# Substitutions in a nanobody directed at Hfq

The target is the bacterial RNA-binding protein Hfq.

Target sequence: MQDPFLNTLRREKVPVTVFLVNGIKLQGVITSFDNYCLLLKNSVTQLVFKHAISTVMPSRNIHTGDEHHRDERPAPRSESSAPKDKE

Starting nanobody, numbered sequentially along the chain: DVQLVESGGGSVQAGGSLRLSCAASGKTSSLYVMGWFRQAPGKEREGVAAGTRSGRVTYYADSVKGRFTVSLDNAENTVYLQMNSLKPEDTALYYCAAFSPGSKGTVFEEGADYWGQGTQVTVSS

In silico complex, binder last:
Amino acid sequence: MQDPFLNTLRREKVPVTVFLVNGIKLQGVITSFDNYCLLLKNSVTQLVFKHAISTVMPSRNIHTGDEHHRDERPAPRSESSAPKDKE
Amino acid sequence: DVQLVESGGGSVQAGGSLRLSCAASGKTSSLYVMGWFRQAPGKEREGVAAGTRSGRVTYYADSVKGRFTVSLDNAENTVYLQMNSLKPEDTALYYCAAFSPGSKGTVFEEGADYWGQGTQVTVSS
């Protein structure tokens, strides 16, 4: 499971359904993860091994940074308000 | 195999602090998650806290959140539980637990792969 995909879900607090290989479904928001585990929060919090996950299905479409190189291209702004320090 | 040895239990007045330790020995390279469960008399055993070797993912039961801190020392294969602001309700036998990556599903759903003997924590009012 790709780090950019999971990081986007965590950062944007996207509700997900996590399908486990044993057929169990879990729902929540990913609050943290590392190479082997993720933490999934709803009314309860669950620590889930990634190898037990068959699919992570976001509740909405997302765009990961892996499909674009964003490091050197700031998001365009069609309308800007001046910062109050630099008006 | 893996053996877990707990220490640090004891008696303390409400509001006090204790630090539990659990050292793992044996084939510890397969262990990624270590943590703590507790069982009070007449109650079911419950998960208390767990952490991963990276330190980036930690779990806490709601009843201990903000008062307990779990941490892992990877060099010593040791998990700690710092227990602050202890309450009489925290009185229980505390078990160290360890989980390998071969576990299926959630850490607490399947139970632990390895268990310690337990260490008693008693909090008096």
């Amino acid at each position: 499971m790709q780090d950019p995909f999971l990081n986007t879900l965590r950062r944007e607090k996207v509700p997900v359904t996590v399908f486990l290989v044993n057929g169990i479904k879990l729902q929540g928001v990913i609050t943290s993860f590392d190479n082997y585990c993720l933490l999934l929060k709803n009314s309860v919090t669950q620590l889930v091994f990634k190898h037990a996950i068959s699919t992570v299905m976001p509740s909405r479409n997302i765009h990961t940074g892996d499909e674009h190189h964003r490091d050197e291209r700031p998001a365009p702004r069609s309308e800007s308000s001046a910062p109050k320090d630099k008006e | 195999d893996v053996q877990l040895v707990e220490s640090g239990g004891g008696s303390v007045q409400a509001g006090g602090s204790l630090r539990l330790s659990c050292a793992a020995s044996g084939k510890t390279s397969s262990l990624y998650v270590m943590g703590w469960f507790r069982q009070a008399p007449g109650k079911e055993r419950e998960g208390v806290a767990a952490g991963t070797r990276s330190g980036r993912v930690t779990y806490y039961a709601d009843s201990v959140k903000g008062r307990f801190t779990v941490s892992l020392d990877n060099a010593e294969n040791t998990v700690y539980l710092q227990m602050n602001s202890l309450k009489p309700e925290d009185t229980a036998l505390y078990y160290c637990a360890a989980f390998s990556p071969g576990s299926k599903g959630t850490v607490f759903e399947e139970g632990a792969d390895y268990w310690g003997q337990g260490t008693q924590v008693t909090v008096s009012s």

All structures and effects described here come from comparing computational predictions, not from measurement.

1. Methionine in place of Thr106, in the nanobody's CDR3, is predicted to be advantageous. Threonine rests against Hfq Gln46, whereas methionine reaches the target's Leu20, Ile24 and Leu26, a hydrophobic patch that probably suits the longer nonpolar chain. Binder Tyr59 also gains contact with Hfq Leu39. This variant becomes the baseline, the design on which further substitutions are made and judged.

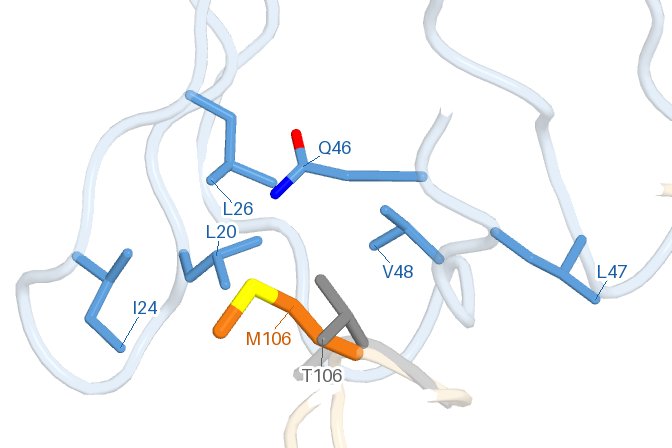
Methionine (orange) in place of Thr106 (gray), with Hfq residues including Leu20, Ile24, Leu26 and Gln46 in blue. Here and below, any dashes link polar atoms that lie close in one sampled model; only those that persist from model to model count as bonds in the text.

2. Asparagine in place of Val33 (CDR1), phenylalanine in place of Tyr59 (CDR2) and tyrosine in place of Phe108 (CDR3) are together predicted to be severely damaging. The variant cannot be placed reliably on Hfq, so its contacts are unknown. Polar asparagine may be ill suited to the target's Leu47 and Phe49, which valine touches, but no single substitution can be blamed.

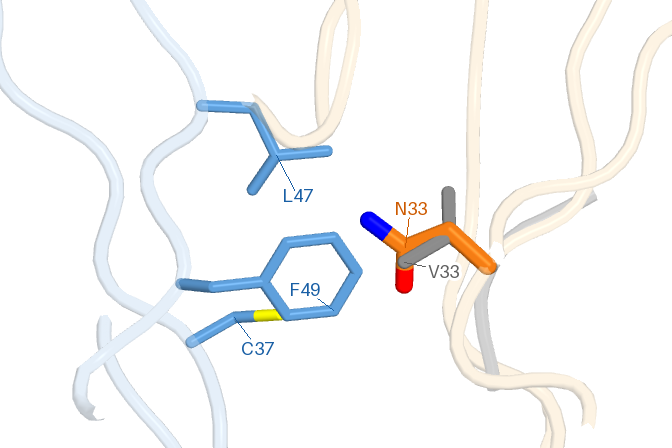
Asparagine in place of Val33 near Hfq Cys37, Leu47 and Phe49, with the variant superimposed on the baseline pose.

3. Phenylalanine in place of Lys104, in CDR3, is predicted to be damaging. Lysine only grazes Hfq Phe49, while the new ring lies against Hfq Asn22. That polar partner may offer too little to compensate for putting a hydrophobic group where a readily solvated charge sits.

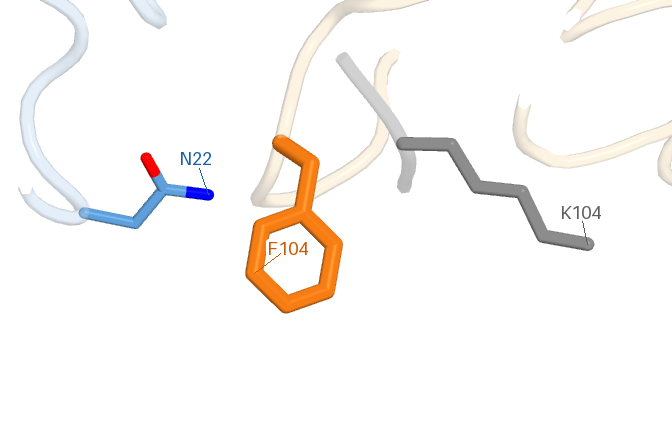
Phenylalanine in place of Lys104 beside Hfq Asn22, with the baseline superimposed on the new pose.

4. In CDR2, glycine in place of Val57 is predicted to be highly damaging. Valine nestles among Hfq Ser32, Phe33, Asp34 and Leu39, and glycine keeps only a faint contact with the first. Binder Tyr32 also loses its hydrogen bond to Hfq Asp34. New backbone hydrogen bonds elsewhere apparently cannot make up for the vacated space.

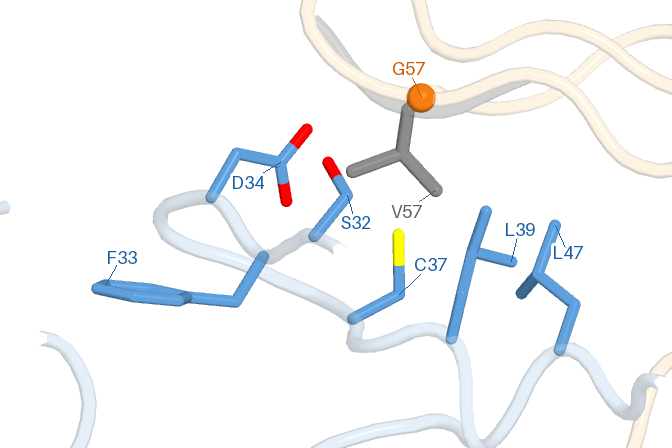
Glycine in place of Val57, with Hfq Ser32, Phe33, Asp34 and Leu39.

5. Threonine in place of Ser100, in CDR3, is predicted to be tolerated, without a gain that would change the baseline. Both residues merely skim Hfq Phe49, so the added methyl group probably has little to act on. Binder Met106 loses contact with Hfq Ile24 at no evident cost.

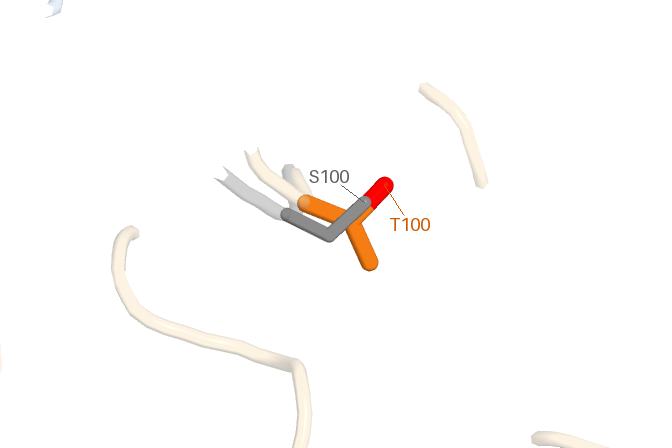
Threonine in place of Ser100, with no Hfq residue near enough to draw.

6. Glutamate in place of Pro101, also in CDR3, is predicted to be tolerated and is not retained. Proline's contact with Hfq Phe49 gives way to a backbone hydrogen bond with Hfq His51, and the two interactions may be of similar worth.

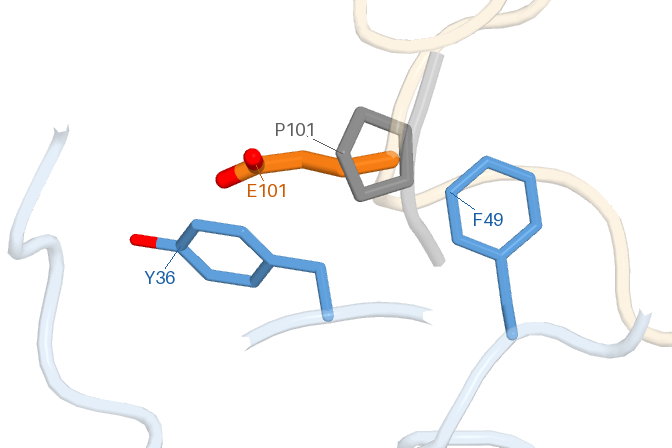
Glutamate in place of Pro101 near Hfq Tyr36 and Phe49, with the baseline overlaid on the new pose.

7. Serine in place of Phe108, in CDR3, is predicted to be neutral, and the baseline stands. The ring only brushes Hfq Leu47, and serine has no lasting target contact. The side chain seems to contribute little, and the accompanying loss of contacts from binder Tyr59 to Hfq Leu39 and from binder Met106 to Hfq Ile24 is absorbed.

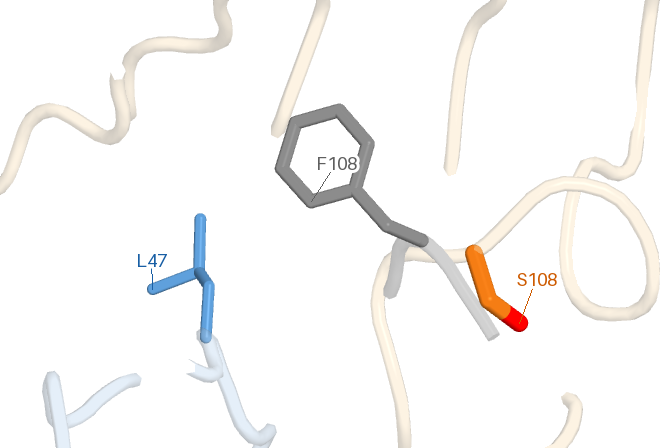
Serine in place of Phe108, beside Hfq Leu47.

8. In CDR1, leucine in place of Tyr32 is predicted to be damaging. Tyrosine hydrogen-bonds to Hfq Asp34 and lies against that residue and the target's Tyr36, Cys37 and Phe49. Leucine keeps only the two aromatic partners, suggesting that hydrophobic bulk cannot replace the ring's reach and its hydroxyl group.

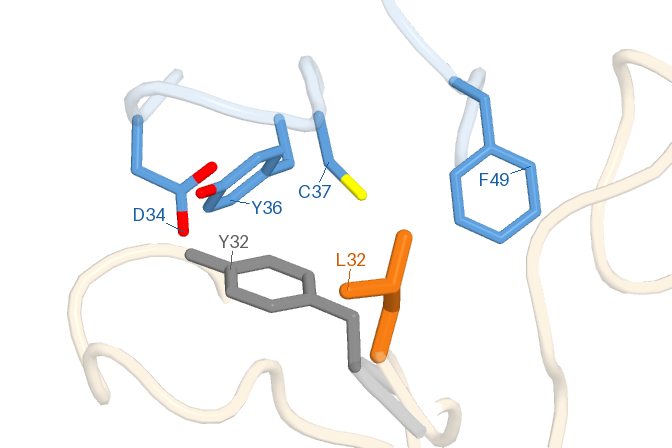
Leucine in place of Tyr32, among Hfq Asp34, Tyr36, Cys37 and Phe49.

9. A CDR3 combination of arginine in place of Gly102, serine in place of Gly105 and tryptophan in place of Phe108 is predicted to be damaging. Arginine finds no stable partner, position 105 trades its backbone hydrogen bond with Hfq Phe49 for one with His51, and the tryptophan backbone pairs with Hfq Leu47. Binder Tyr32 and Thr52 both lose Hfq Cys37. With contacts gained as well as lost, the cause remains unclear.

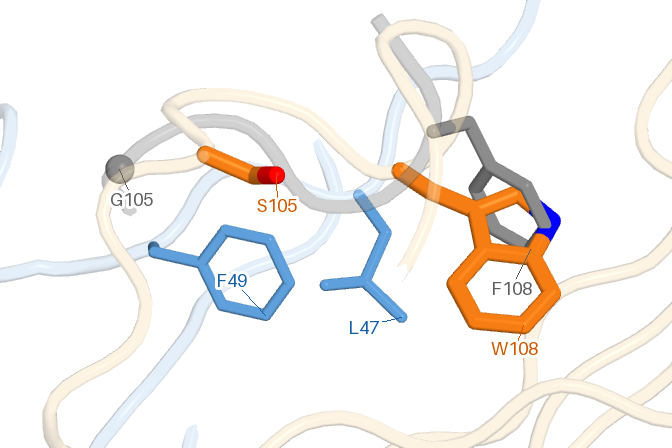
Serine in place of Gly105 and tryptophan in place of Phe108 near Hfq Leu47 and Phe49, with the baseline overlaid on the new pose.

10. Leucine in place of Tyr32, methionine in place of Ser100 and valine in place of Gly105 are jointly predicted to be damaging. Valine preserves the backbone bond with Hfq Phe49 and adds contacts with the target's Leu20 and Ala52, while methionine stays peripheral. Leucine again forfeits the hydrogen bond to Hfq Asp34 and, being damaging alone, could account for the result.

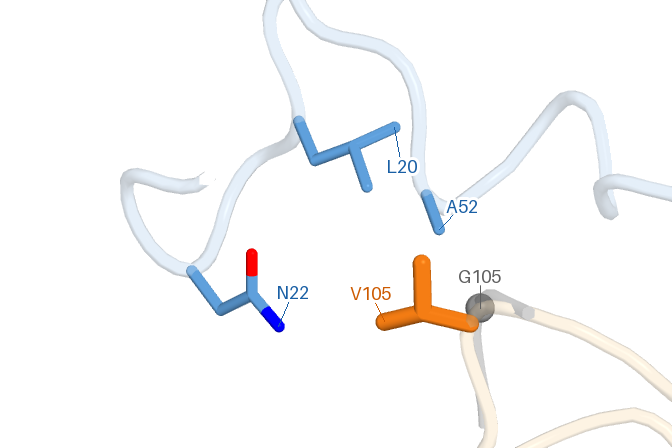
Valine in place of Gly105, with Hfq Leu20, Asn22 and Ala52.

11. Alanine in place of Tyr32 is predicted to be severely damaging. Of tyrosine's four Hfq partners, only Phe49 remains, and the hydrogen bond is gone. The penalty exceeds that of leucine, plausibly because a methyl group also fails to reach Hfq Tyr36.

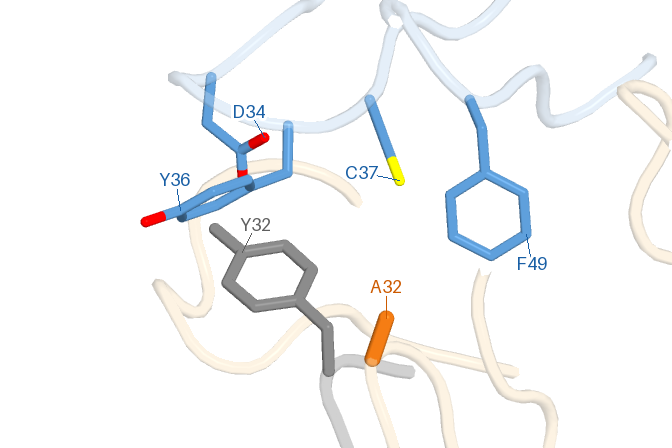
Alanine in place of Tyr32, among Hfq Asp34, Tyr36, Cys37 and Phe49.

12. At the same position, glutamate in place of Tyr32 is predicted to be damaging. It retains contact only with Hfq Tyr36, and binder Val33 loses Hfq Leu47. A carboxylate cannot donate tyrosine's hydrogen bond to Hfq Asp34 and may also repel that residue.

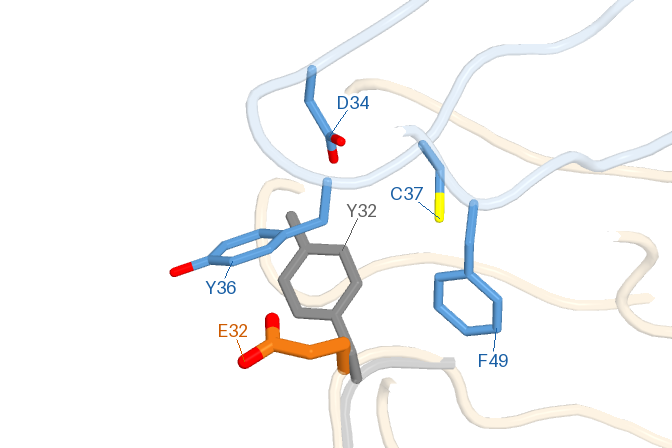
Glutamate in place of Tyr32, among Hfq Asp34, Tyr36, Cys37 and Phe49.

13. Aspartate in place of Tyr59, in CDR2, is predicted to be strongly damaging. Both side chains touch Hfq Leu39 and Thr45, so the contacts alone do not explain so large an effect. One possibility is that a short, charged group covers the leucine poorly and is costly to withdraw from water.

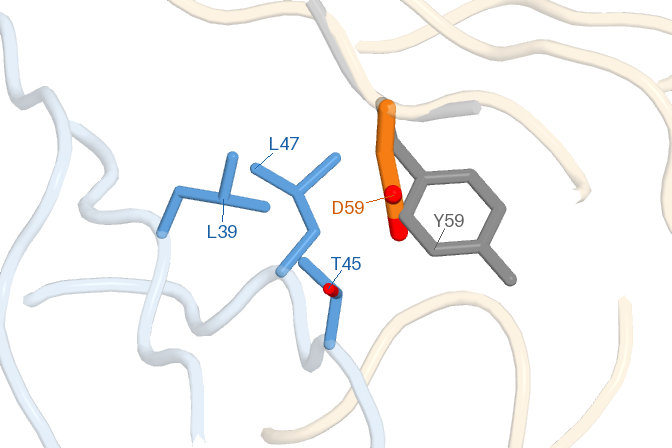
Aspartate in place of Tyr59, with Hfq Leu39, Thr45 and Leu47.

14. In CDR3, proline in place of Gly105 is predicted to be advantageous. Glycine's backbone bond with Hfq Phe49 disappears, as proline has no amide hydrogen, and the ring only skims the target's Phe49 and His51. Binder Met106 takes over that bond, while binder Ser103 gains hydrogen bonds to Hfq His51. Proline may therefore act by holding the loop in a shifted register. This variant, carrying Pro105 and Met106, becomes the baseline.

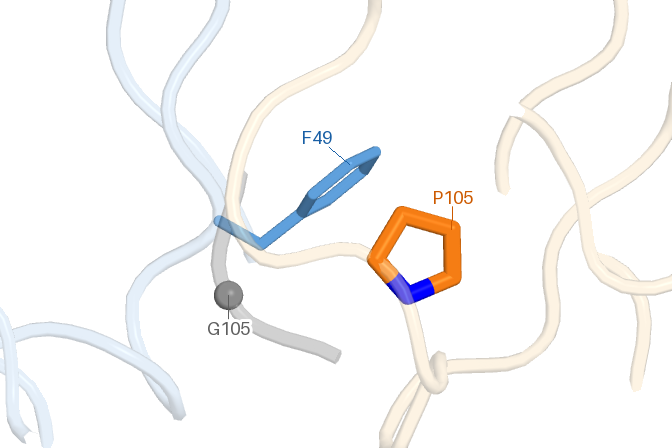
Proline in place of Gly105 beside Hfq Phe49, with the preceding baseline superimposed on the new pose.

15. Glutamate in place of Phe99, in CDR3, is predicted to be highly damaging. Phenylalanine lies against Hfq Phe49, whereas glutamate makes no persistent target contact. The likely cost is the loss of an aromatic pairing, perhaps compounded by a charge near a nonpolar surface.

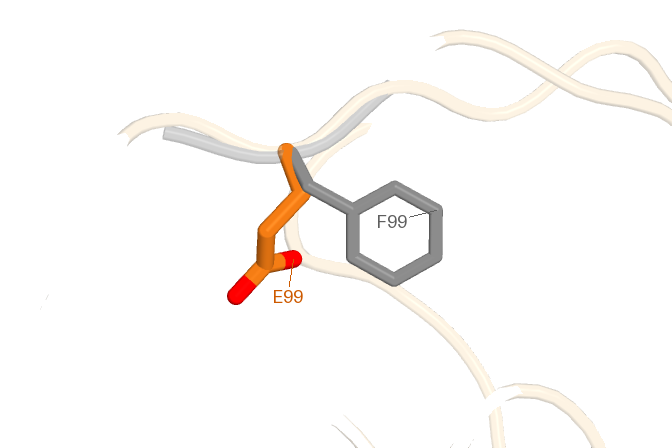
Glutamate in place of Phe99, with the baseline overlaid on the new pose and no Hfq residue near enough to draw.

16. Methionine in place of Val107, in CDR3, is predicted to be tolerated but is not carried forward. It keeps valine's contact with Hfq Val48 and extends to the target's Leu20 and Leu26. Binder Val33 meanwhile loses Hfq Phe49, which may cancel any benefit.

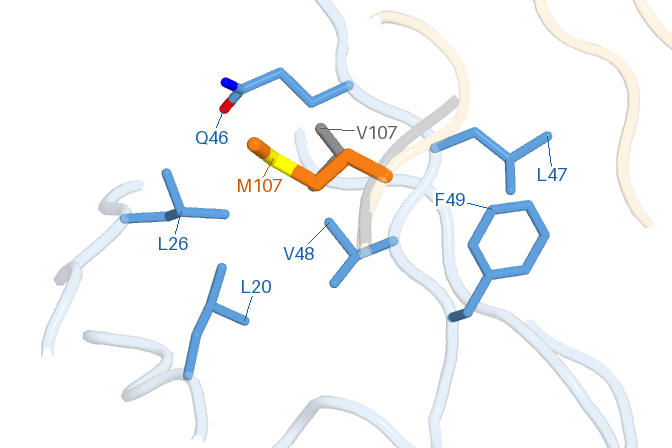
Methionine in place of Val107, with Hfq residues including Leu20, Leu26 and Val48.

17. Proline in place of Ser100, arginine in place of Pro105 and threonine in place of Met106, all in CDR3, are together predicted to be advantageous and are retained. Pro100 has no stable target contact but may stiffen the loop, and Arg105 lies against Hfq Phe49. Thr106 gives up methionine's contacts with Hfq Leu20, Val21 and Asn22, yet keeps Hfq Ala52 and the backbone bond with Phe49, so the shifted register persists without Pro105. Binder Tyr32 and Thr52 regain Hfq Cys37, while binder Ser103 loses a hydrogen bond to Hfq His51. The gain cannot be assigned to any one substitution.

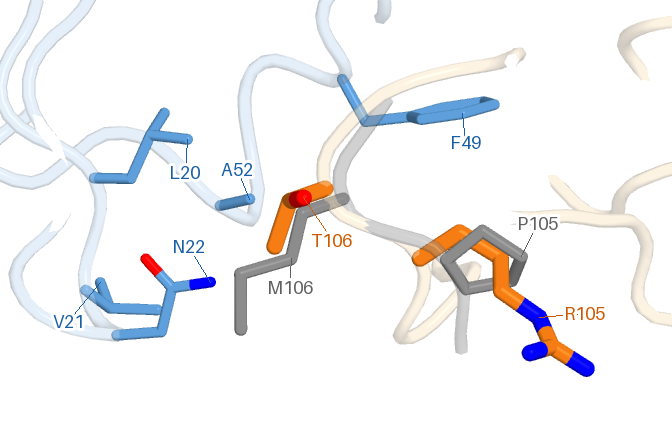
Threonine in place of Met106 and arginine in place of Pro105, with Hfq Leu20, Val21, Asn22, Phe49 and Ala52.

Variant 17 is the best design overall and is predicted to be far better than the starting nanobody. Because position 106 returns to threonine, it differs from the start only by proline in place of Ser100 and arginine in place of Gly105.

Final sequence: DVQLVESGGGSVQAGGSLRLSCAASGKTSSLYVMGWFRQAPGKEREGVAAGTRSGRVTYYADSVKGRFTVSLDNAENTVYLQMNSLKPEDTALYYCAAFPPGSKRTVFEEGADYWGQGTQVTVSS

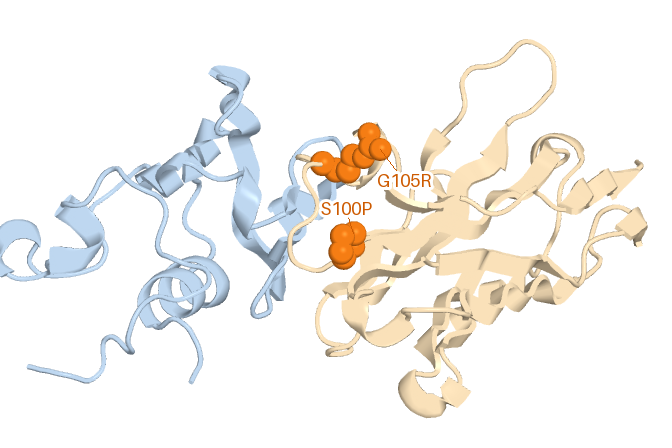
The final complex, with Hfq in pale blue, the nanobody in pale orange and the side chains that differ from the start as orange spheres.

The predictions favor a binder that surrounds Hfq Asp34 with hydrogen-bond donors and covers the neighboring hydrophobic surface. Binder Tyr32, Thr52 and Ser54 supply the donors, although only Tyr32 is tested, and it outperforms leucine, alanine and glutamate. The cover comes from a compact nonpolar side chain at binder position 57 and aromatic rings at 59 and 99, which between them meet Hfq Leu39, Leu47 and Phe49.

In CDR3, the favored arrangement pairs the backbone of positions 106 and 108 with Hfq Phe49 and Leu47, with Pro100, Arg105 and Thr106 taken as a set. The value of a side chain here appears to depend on the rest of the loop, since Met106 helps the starting design but is absent from the best one. Positions 100, 101, 107 and 108 each accept the single substitution tried there. The predictions argue against shrinking binder residues 32 or 57, placing acidic residues at 32, 59 or 99, and putting phenylalanine at 104.